The binder covers a patch of the bacterial SsrA-binding protein made of strands, neighbouring loops and one face of a helix. Here an exposed tryptophan, small hydrophobic side chains and accessible backbone lie among lysines and arginines.

Target sequence: MNDRIVGRNRKALFKYQIMSRIEAGLVLKGSEVKSLRGGHVGFEDSYAIIRNGEVFLRSLHIAGYDKARGGGHDPVAERKLLLKRHEIRKLEQKVLQKGVTLIPMTVYFKDGWAKVELALATGKRKYDKRRAIMEREQKRDLARVQKMKKRWTG

The starting binder is a 67-residue miniprotein: EEEILATLLLESNGKEYIVQAVQDEGETDVYYYVVHIDEEDVPADEEEFEELKRRFREKVREFYEDQ

Modelled complex:
Amino acid sequence: MNDRIVGRNRKALFKYQIMSRIEAGLVLKGSEVKSLRGGHVGFEDSYAIIRNGEVFLRSLHIAGYDKARGGGHDPVAERKLLLKRHEIRKLEQKVLQKGVTLIPMTVYFKDGWAKVELALATGKRKYDKRRAIMEREQKRDLARVQKMKKRWTG
Amino acid sequence: EEEILATLLLESNGKEYIVQAVQDEGETDVYYYVVHIDEEDVPADEEEFEELKRRFREKVREFYEDQ
């Protein structure tokens, strides 16, 4: 039984506001499966893109496997993700919105599949900080701008 | 060059196997590799190969099945 979590993107919740999540299959070379079985995954700077109706996971680090026949793999290779066509169409529409990106949250094995949980996300700290600052600055700036205009036009 | 269409990690008789479907560029035929994960590309015996290929094909079909 062989369902198991390989790794979680622990920093994602500090960086992003999560809108929704979707499960995708992860297409791997044999050497990549061996490394993931050992828990050797890194999420820093990883994200997914949609290109020509297909979804690709970029910059996910899967450590090299020294014993691999056939030369192993590039640890940061771009990897194809498997989703149903209607799921891809929904994601395409949502990622067209400004500031929306696809972030890998978890890599795991389930029912024989190597899978990744993708999150549709926006920049949480940047978005929340900018919104809160803008609301305070708009109120203060409107009051200050009116006073400054009267003083400076003299 | 080969394109990997899907990869699964399947268990049979207490052993884990990497099962892959691959297709050479420009060809329509699909080939299956079934190798024990802890051994260098040694294929499963014929009986395990056919069983794991059958389970692989079922799981891939279920993945894409529409509701």
């Amino acid at each position: 039984m062989n369902d198991r979590i390989v790794g979680r993107n622990r920093k994602a919740l500090f960086k992003y506001q999560i809108m929704s999540r979707i499960e995708a299959g992860l297409v791997l070379k044999g050497s990549e499966v061996k490394s993931l079985r050992g828990g050797h995954v890194g999420f820093e700077d990883s994200y997914a893109i949609i290109r020509n109706g297909e979804v690709f996971l970029r910059s996910l680090h899967i450590a090299g496997y020294d014993k691999a026949r056939g030369g192993g793999h590039d640890p940061v290779a771009e990897r194809k993700l498997l989703l149903k066509r209607h799921e891809i169409r929904k994601l395409e529409q949502k990622v067209l919105q400004k500031g929306v990106t696809l972030i890998p949250m978890t890599v795991y094995f389930k029912d024989g599949w190597a899978k990744v949980e993708l999150a549709l996300a926006t920049g949480k700290r940047k978005y929340d900080k900018r919104r809160a600052i803008m609301e305070r600055e708009q109120k203060r700036d409107l009051a200050r701008v009116q006073k400054m205009k009267k003083r400076w036009t003299g | 060059e080969e394109e990997i269409l899907a990869t699964l990690l399947l268990e049979s008789n207490g052993k884990e196997y990497i099962v892959q479907a691959v297709q050479d560029e420009g060809e329509t035929d699909v080939y299956y590799y079934v190798v024990h994960i802890d051994e260098e590309d040694v294929p499963a015996d014929e009986e395990e190969f056919e069983e794991l290929k059958r389970r692989f094909r079922e799981k891939v079909r279920e993945f894409y099945e529409d509701q």

All structures and binding effects here are inferred by computation rather than observed. Each design makes substitutions in the best binder so far, called the parent sequence, and is compared with it.

## Design 1: Strand, helix and tail

Would the Q20T, F56N, D66N variant bind the target less well than the parent sequence?

Prediction: Yes, much less well. The binder's Gln20, on its second strand, hydrogen-bonds to the backbone of target Leu28, and threonine may be too short to do so. Binder Phe56 makes no lasting target contact but may support the fold, while Asp66 only grazes the target. The variant has no reliable modelled position, so the cause stays uncertain.

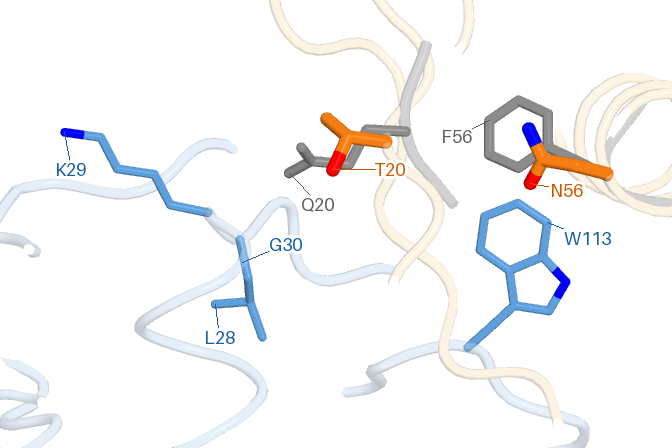
Q20T and F56N with target Leu28, Lys29, Gly30 and Trp113; close-ups show old side chains in gray, new ones in orange and target residues in blue. Here and below, any dashes link polar atoms that lie close in one sampled model; a bond that most other predictions lack is treated as absent in the text.

## Design 2: Positions 5 and 40

Do L5M and E40I give this binder better affinity than the parent sequence has?

Prediction: No, far poorer affinity. Binder position 5 skims target Val27 and Leu82 as either leucine or methionine. In a binder loop, Glu40 forms a salt bridge with target Arg69, which uncharged isoleucine cannot keep. That is the clearest change, though it may not explain so large a drop.

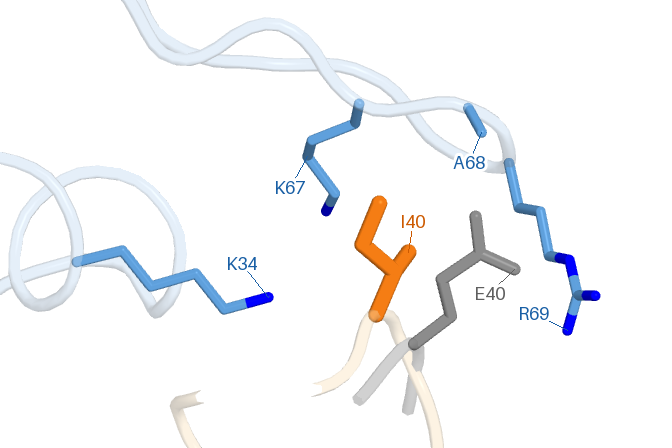
E40I with target Lys34, Lys67, Ala68 and Arg69.

## Design 3: Rings on the second strand

Might the E16H, I18Y variant be expected to bind more poorly?

Prediction: Yes, much poorer binding is expected. The binder's Glu16 pairs with target Arg4 and Arg37, while its Ile18 rests against Gly30, Val33 and Lys34 of the target helix. Histidine gives up the negative charge, and tyrosine may crowd the helix. No dependable complex emerges to distinguish these possibilities.

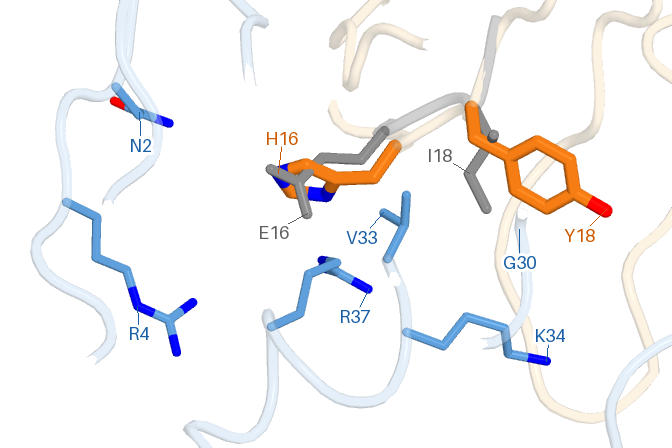
I18Y and E16H with target Asn2, Arg4, Gly30, Val33, Lys34 and Arg37.

## Design 4: Positions 4, 9 and 59

Does binding survive I4L, L9E and K59E intact?

Prediction: No, it weakens sharply. In the parent sequence, Ile4 meets target Val27 and Lys29, and Lys59 hydrogen-bonds to the backbone of target Asp111. Binder Leu9 lies against target Val33 and Phe109. Glutamate at 9 would put charge on a greasy surface, and at 59 it cannot donate the hydrogen bond. Either could matter, but the variant cannot be placed with confidence.

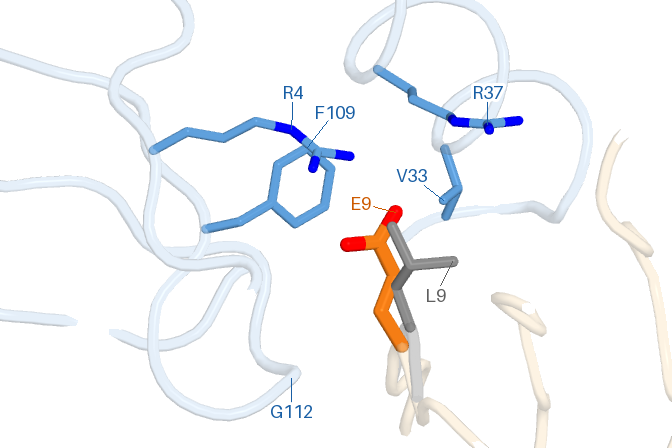
L9E, with the variant laid onto the parent's pose, beside target Arg4, Val33, Arg37, Phe109 and Gly112.

## Design 5: Positions 20, 33 and 57

Is the Q20L, Y33K, R57L variant a stronger or weaker binder than the parent sequence?

Prediction: Weaker. Leucine at binder position 20 has no polar group to bond with target Leu28 and only brushes it. Binder positions 33 and 57 stay off the interface. The binder's Asp66 gains a backbone hydrogen bond to target Lys84, but its Leu9, Ile37 and Phe63 each lose some packing, suggesting a looser fit.

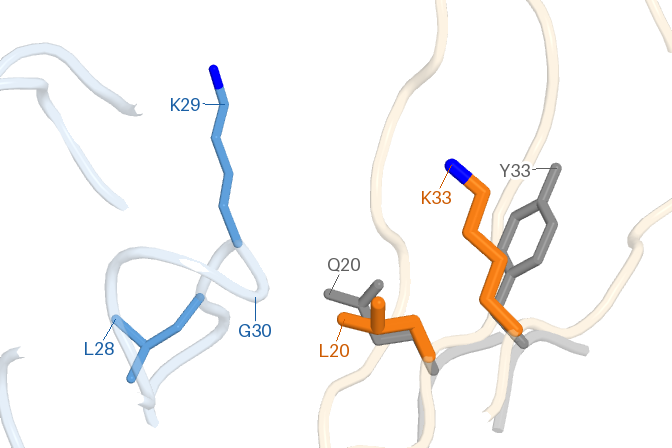
Q20L and Y33K with target Leu28, Lys29 and Gly30.

## Design 6: Positions 9, 39 and 65

Are L9M, E39F and E65I a good or bad idea for binding?

Prediction: A bad idea; binding drops. Methionine at binder position 9 keeps leucine's contacts, including a backbone hydrogen bond with target Gly112, and also reaches target Met1 and Arg37. Replacing the binder's Glu39 and Glu65 ends glancing contacts with target Lys34 and Lys84. Elsewhere, binder Glu62 picks up target Lys84 and binder Leu8 leaves target Gly112. These mixed changes offer no clear explanation.

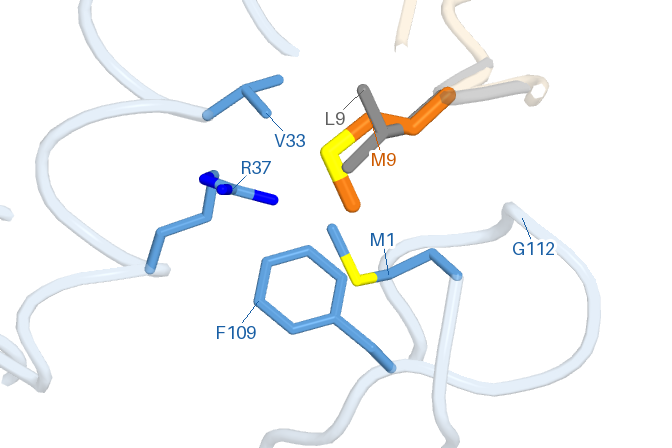
L9M, with the old binder laid onto the new pose, beside target Met1, Val33, Arg37, Phe109 and Gly112.

## Design 7: Positions 8, 20 and 60

Would the L8Y, Q20V, V60L variant bind less well than the parent sequence?

Prediction: Yes, far less well. The binder's Leu8, on its first strand, and Val60, on its helix, both touch target Trp113. Enlarging both may overfill the space around that ring, while valine at 20 cannot make glutamine's hydrogen bond. The model finds no trustworthy arrangement, so these remain inferences.

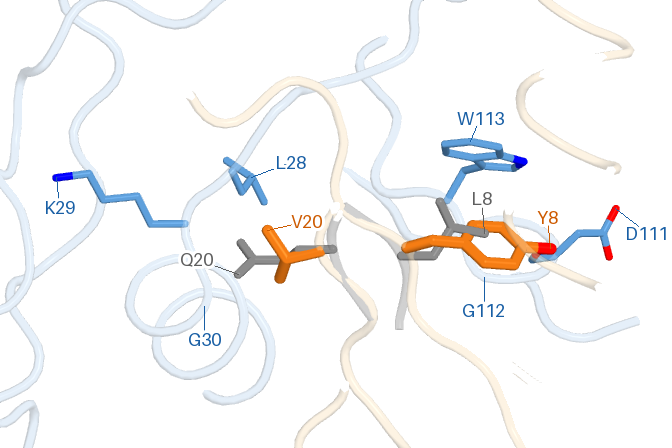
L8Y and Q20V with target Leu28, Lys29, Gly30, Asp111, Gly112 and Trp113.

## Design 8: Positions 10 and 18

Do L10I and I18F improve affinity over the parent sequence?

Prediction: No, affinity is much poorer. Binder Leu10 has only a fleeting contact with target Gly112, whereas binder Ile18 sits directly against the target helix. As with tyrosine at 18, no convincing complex forms. An aromatic ring may be too bulky there, although neither ring is tested alone.

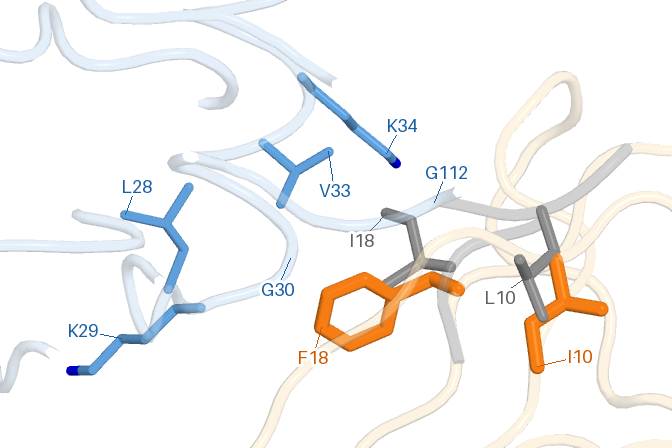
I18F and L10I with target Leu28, Lys29, Gly30, Val33, Lys34 and Gly112.

## Design 9: A proline and two asparagines

Might E11P, F63N and E65N be expected to make binding poorer?

Prediction: Yes, far poorer. The binder's Phe63 covers target Gly25, Leu82, Leu83 and Trp113, a patch that small, polar asparagine is ill suited to fill. Proline may distort the binder's first strand, where Glu11 bonds to the backbone of target Met1. Binder Glu65 is peripheral. With the variant's placement uncertain, these effects cannot be separated.

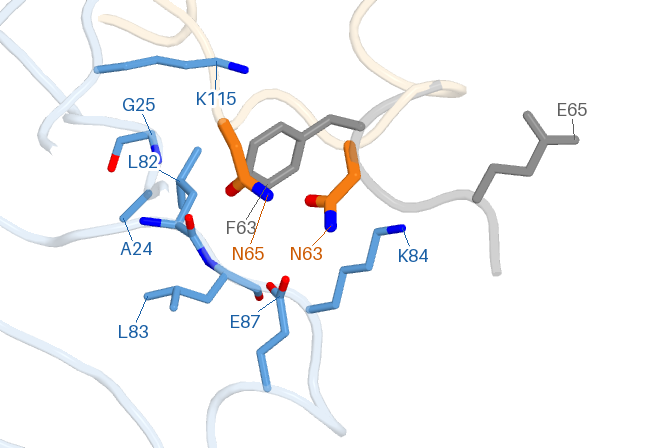
F63N and E65N, with the variant laid onto the parent's pose, beside target Ala24, Gly25, Leu82, Leu83, Lys84, Glu87 and Lys115.

## Design 10: Positions 8, 37 and 38

Does binding survive L8V, I37L and D38E intact?

Prediction: Yes, essentially intact. Valine at binder position 8 still meets target Gly112 and Trp113, and leucine at 37 still lies along target Lys34 and Arg37. The salt bridge from binder Asp38 to target Arg37 disappears, but binder Glu3 gains one with target Lys80 and binder Leu9 settles against target Gly112. Gains and losses may cancel. The parent sequence stays unchanged.

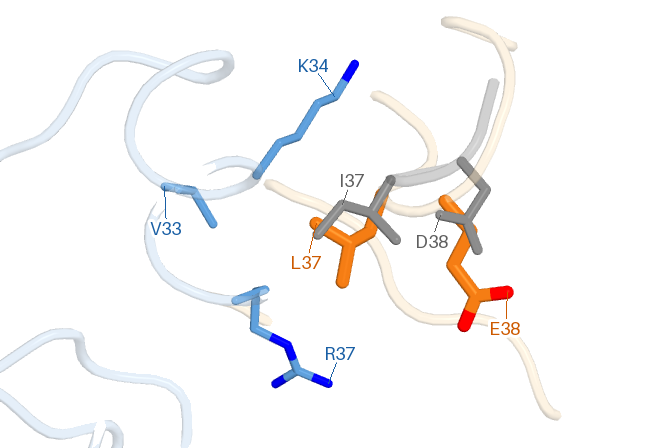
I37L and D38E with target Val33, Lys34 and Arg37.

## Design 11: Positions 20, 36 and 57

Is the Q20L, H36D, R57L variant stronger or weaker than the parent sequence?

Prediction: Much weaker. Leucine at binder position 20 again forfeits the hydrogen bond to target Leu28, and new contacts from binder Glu3 and Leu9 do not compensate. Binder positions 36 and 57 make no sustained target contact. Design 5 shares Q20L and R57L yet suffers less, a difference the contacts do not explain.

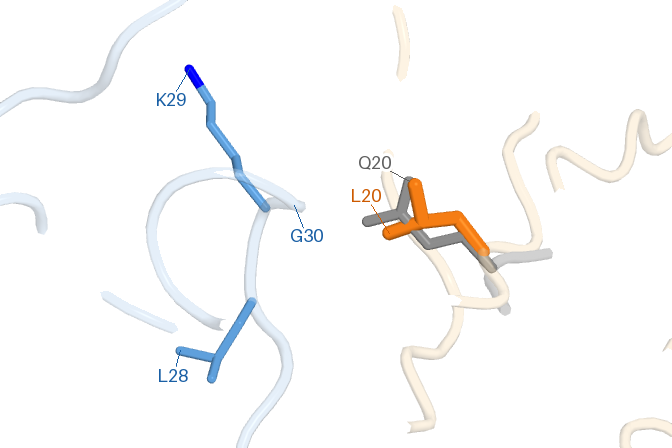
Q20L with target Leu28, Lys29 and Gly30.

## Design 12: Positions 16 and 60

What about E16Q with V60L: good or bad for binding?

Prediction: Bad; binding drops steeply. Glutamine at binder position 16 hydrogen-bonds to target Arg37 but loses glutamate's salt bridges to it and to target Arg4. Leucine at 60 still touches target Trp113, while binder Leu9 slips off target Phe109. Lost charge is a plausible cause, consistent with E16H, though V60L may contribute.

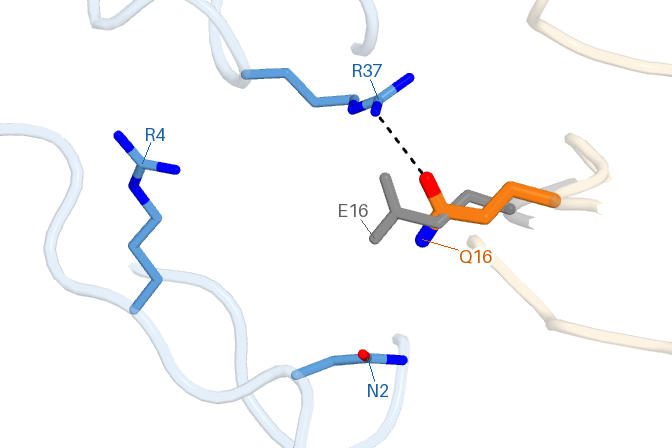
E16Q with target Asn2, Arg4 and Arg37.

## Design 13: Along the first strand

Would the L8A, E11F variant bind less well than the parent sequence?

Prediction: Yes, by a wide margin. Alanine is probably too small to replace binder Leu8 against target Gly112 and Trp113. Phenylalanine's side chain cannot reproduce the hydrogen bond from binder Glu11 to target Met1. The modelled complex is too uncertain to show which matters.

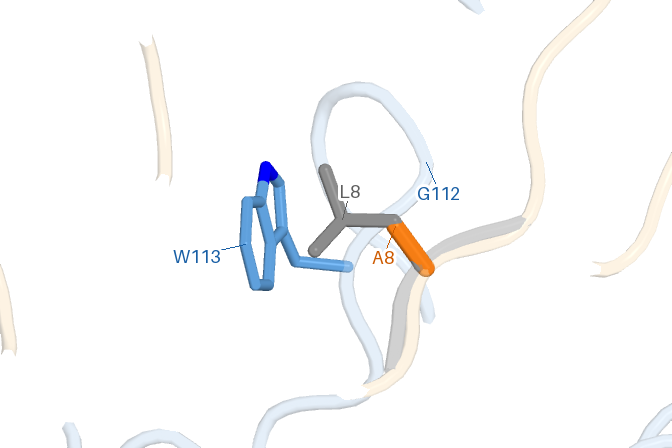
L8A with target Gly112 and Trp113.

## Design 14: Positions 4, 18 and 20

Do I4Y, I18V and Q20E give better affinity than the parent sequence has?

Prediction: No, much poorer affinity. The binder's new Tyr4 and Glu20 both engage target Arg69, but Tyr4 abandons target Val27, and Glu20 bonds to the backbone of target Gly30 instead of Leu28. On the target helix, the smaller binder Val18 keeps only Val33. The new polar contacts apparently cannot replace the original fit.

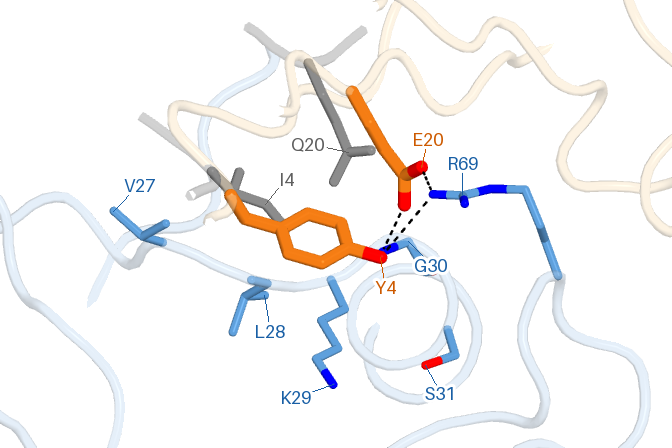
I4Y and Q20E with target Val27, Leu28, Lys29, Gly30, Ser31 and Arg69.

## Design 15: The helix's aromatic pair

Might the F63M, Y64W variant be expected to bind more poorly?

Prediction: Yes, far more poorly. Methionine keeps binder position 63 hydrophobic but lacks phenylalanine's flat face for target Gly25, Leu82 and Trp113. Binder Tyr64 only skirts target Leu82 and Leu83, and tryptophan adds bulk there. No reliable complex is found. Together with F63N, this suggests, without proving, that the ring at 63 matters.

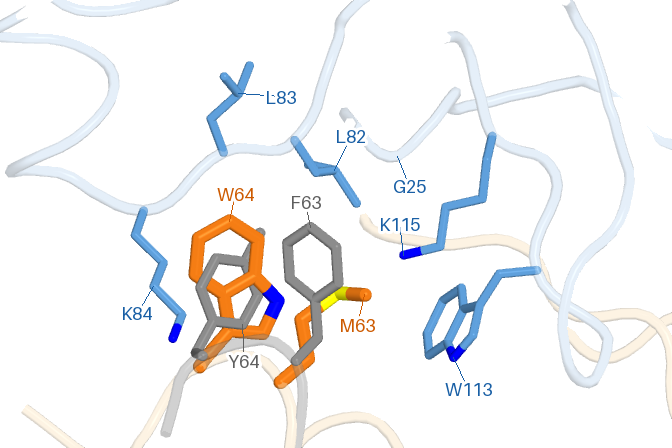
F63M and Y64W with target Gly25, Leu82, Leu83, Lys84, Trp113 and Lys115.

## Design 16: Positions 8 and 35

Does binding survive L8I and V35E intact?

Prediction: Yes, and it improves. Isoleucine at binder position 8 keeps contact with target Gly112 and Trp113, and its branched shape suits a strand. On the binder's third strand, Val35 makes no regular target contact, but Glu35 forms a salt bridge with target Lys34.

Binder Glu3 also pairs with target Lys80, and binder Leu9 nestles against target Gly112. Binder Glu11 loses its bond to target Met1, so that bond seems dispensable, and binder Ile37 leaves target Lys34. The added charge pairing plausibly helps, but neither substitution is isolated. Both enter the parent sequence.

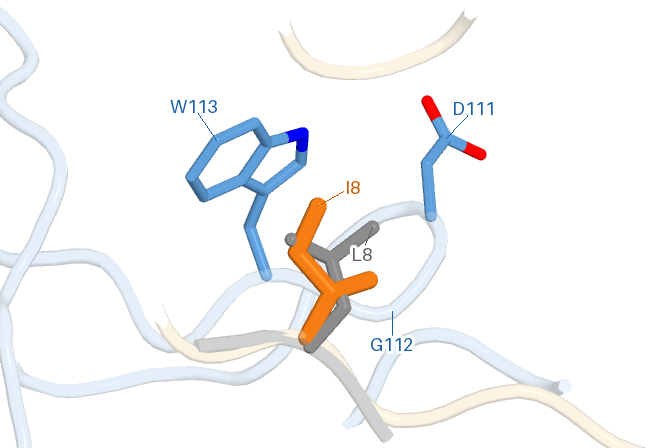
L8I, with the old binder laid onto the new pose, beside target Asp111, Gly112 and Trp113.

## Design 17: Positions 36, 37 and 45

Is the H36P, I37L, D45S variant stronger or weaker than the new parent sequence?

Prediction: Stronger. Leucine at binder position 37 reaches target Lys34 as well as Arg37. Proline at 36 lightly meets target Lys34, which histidine does not, and position 45 stays clear of the target. The binder shifts: its Glu39 gains a salt bridge with target Lys34, its Leu9 trades target Val33 and Phe109 for Arg37, and its Glu40 loses the bridge to target Arg69.

Proline may reshape the adjoining loop, but the credit is shared, especially since I37L also appears in Design 10 with no net predicted gain. All three substitutions are kept.

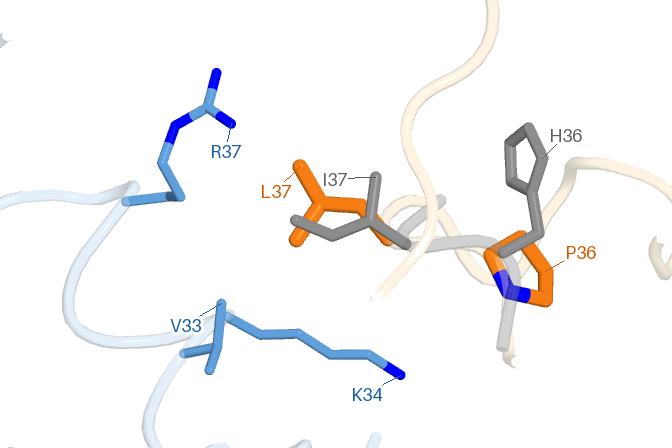
I37L and H36P with target Val33, Lys34 and Arg37.

## What the target wants

The best design carries L8I, V35E, H36P, I37L and D45S. Its interface is modelled with confidence, and it is predicted to bind far better than the starting binder.

Final sequence: EEEILATILLESNGKEYIVQAVQDEGETDVYYYVEPLDEEDVPASEEEFEELKRRFREKVREFYEDQ

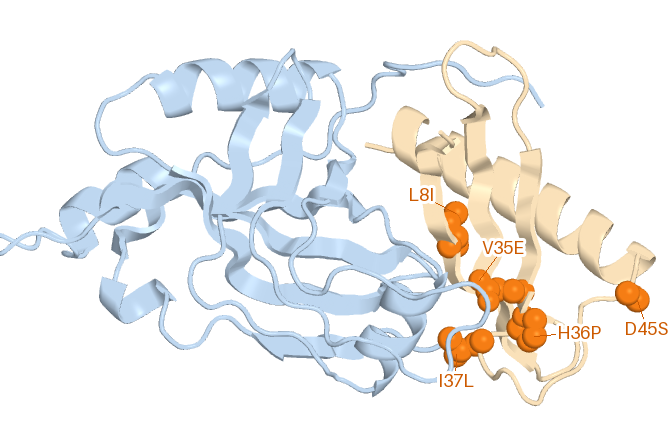
The whole final complex, with the target pale blue, the binder pale orange and side chains that differ from the start as orange spheres.

Since substitutions always come in groups, the lessons for single positions are inferences. The predictions favor a close hydrophobic fit around target Trp113, supplied by the binder's Ala6, Val60, aromatic Phe63 and a medium, branched side chain at 8. They favor isoleucine at binder position 4 against target Val27, and at 18 against the target helix, with binder Leu37 along the stems of target Lys34 and Arg37.

The favored designs also hold the target's backbone: binder Thr7 and Gln20 bond to target Leu28, binder Leu9 to target Gly112, and binder Lys59 to target Asp111. Acidic side chains suit the basic rim, with binder Glu3 facing target Lys80, Glu16 facing target Arg37, and Glu35 and Glu39 facing target Lys34.

The predictions argue against replacing the binder's Gln20 or Phe63, neutralizing its Glu16, or putting rings at 8 or 18, alanine at 8 or charge at 9. They favor adding complementary contacts at the rim while preserving the central packing and backbone bonds.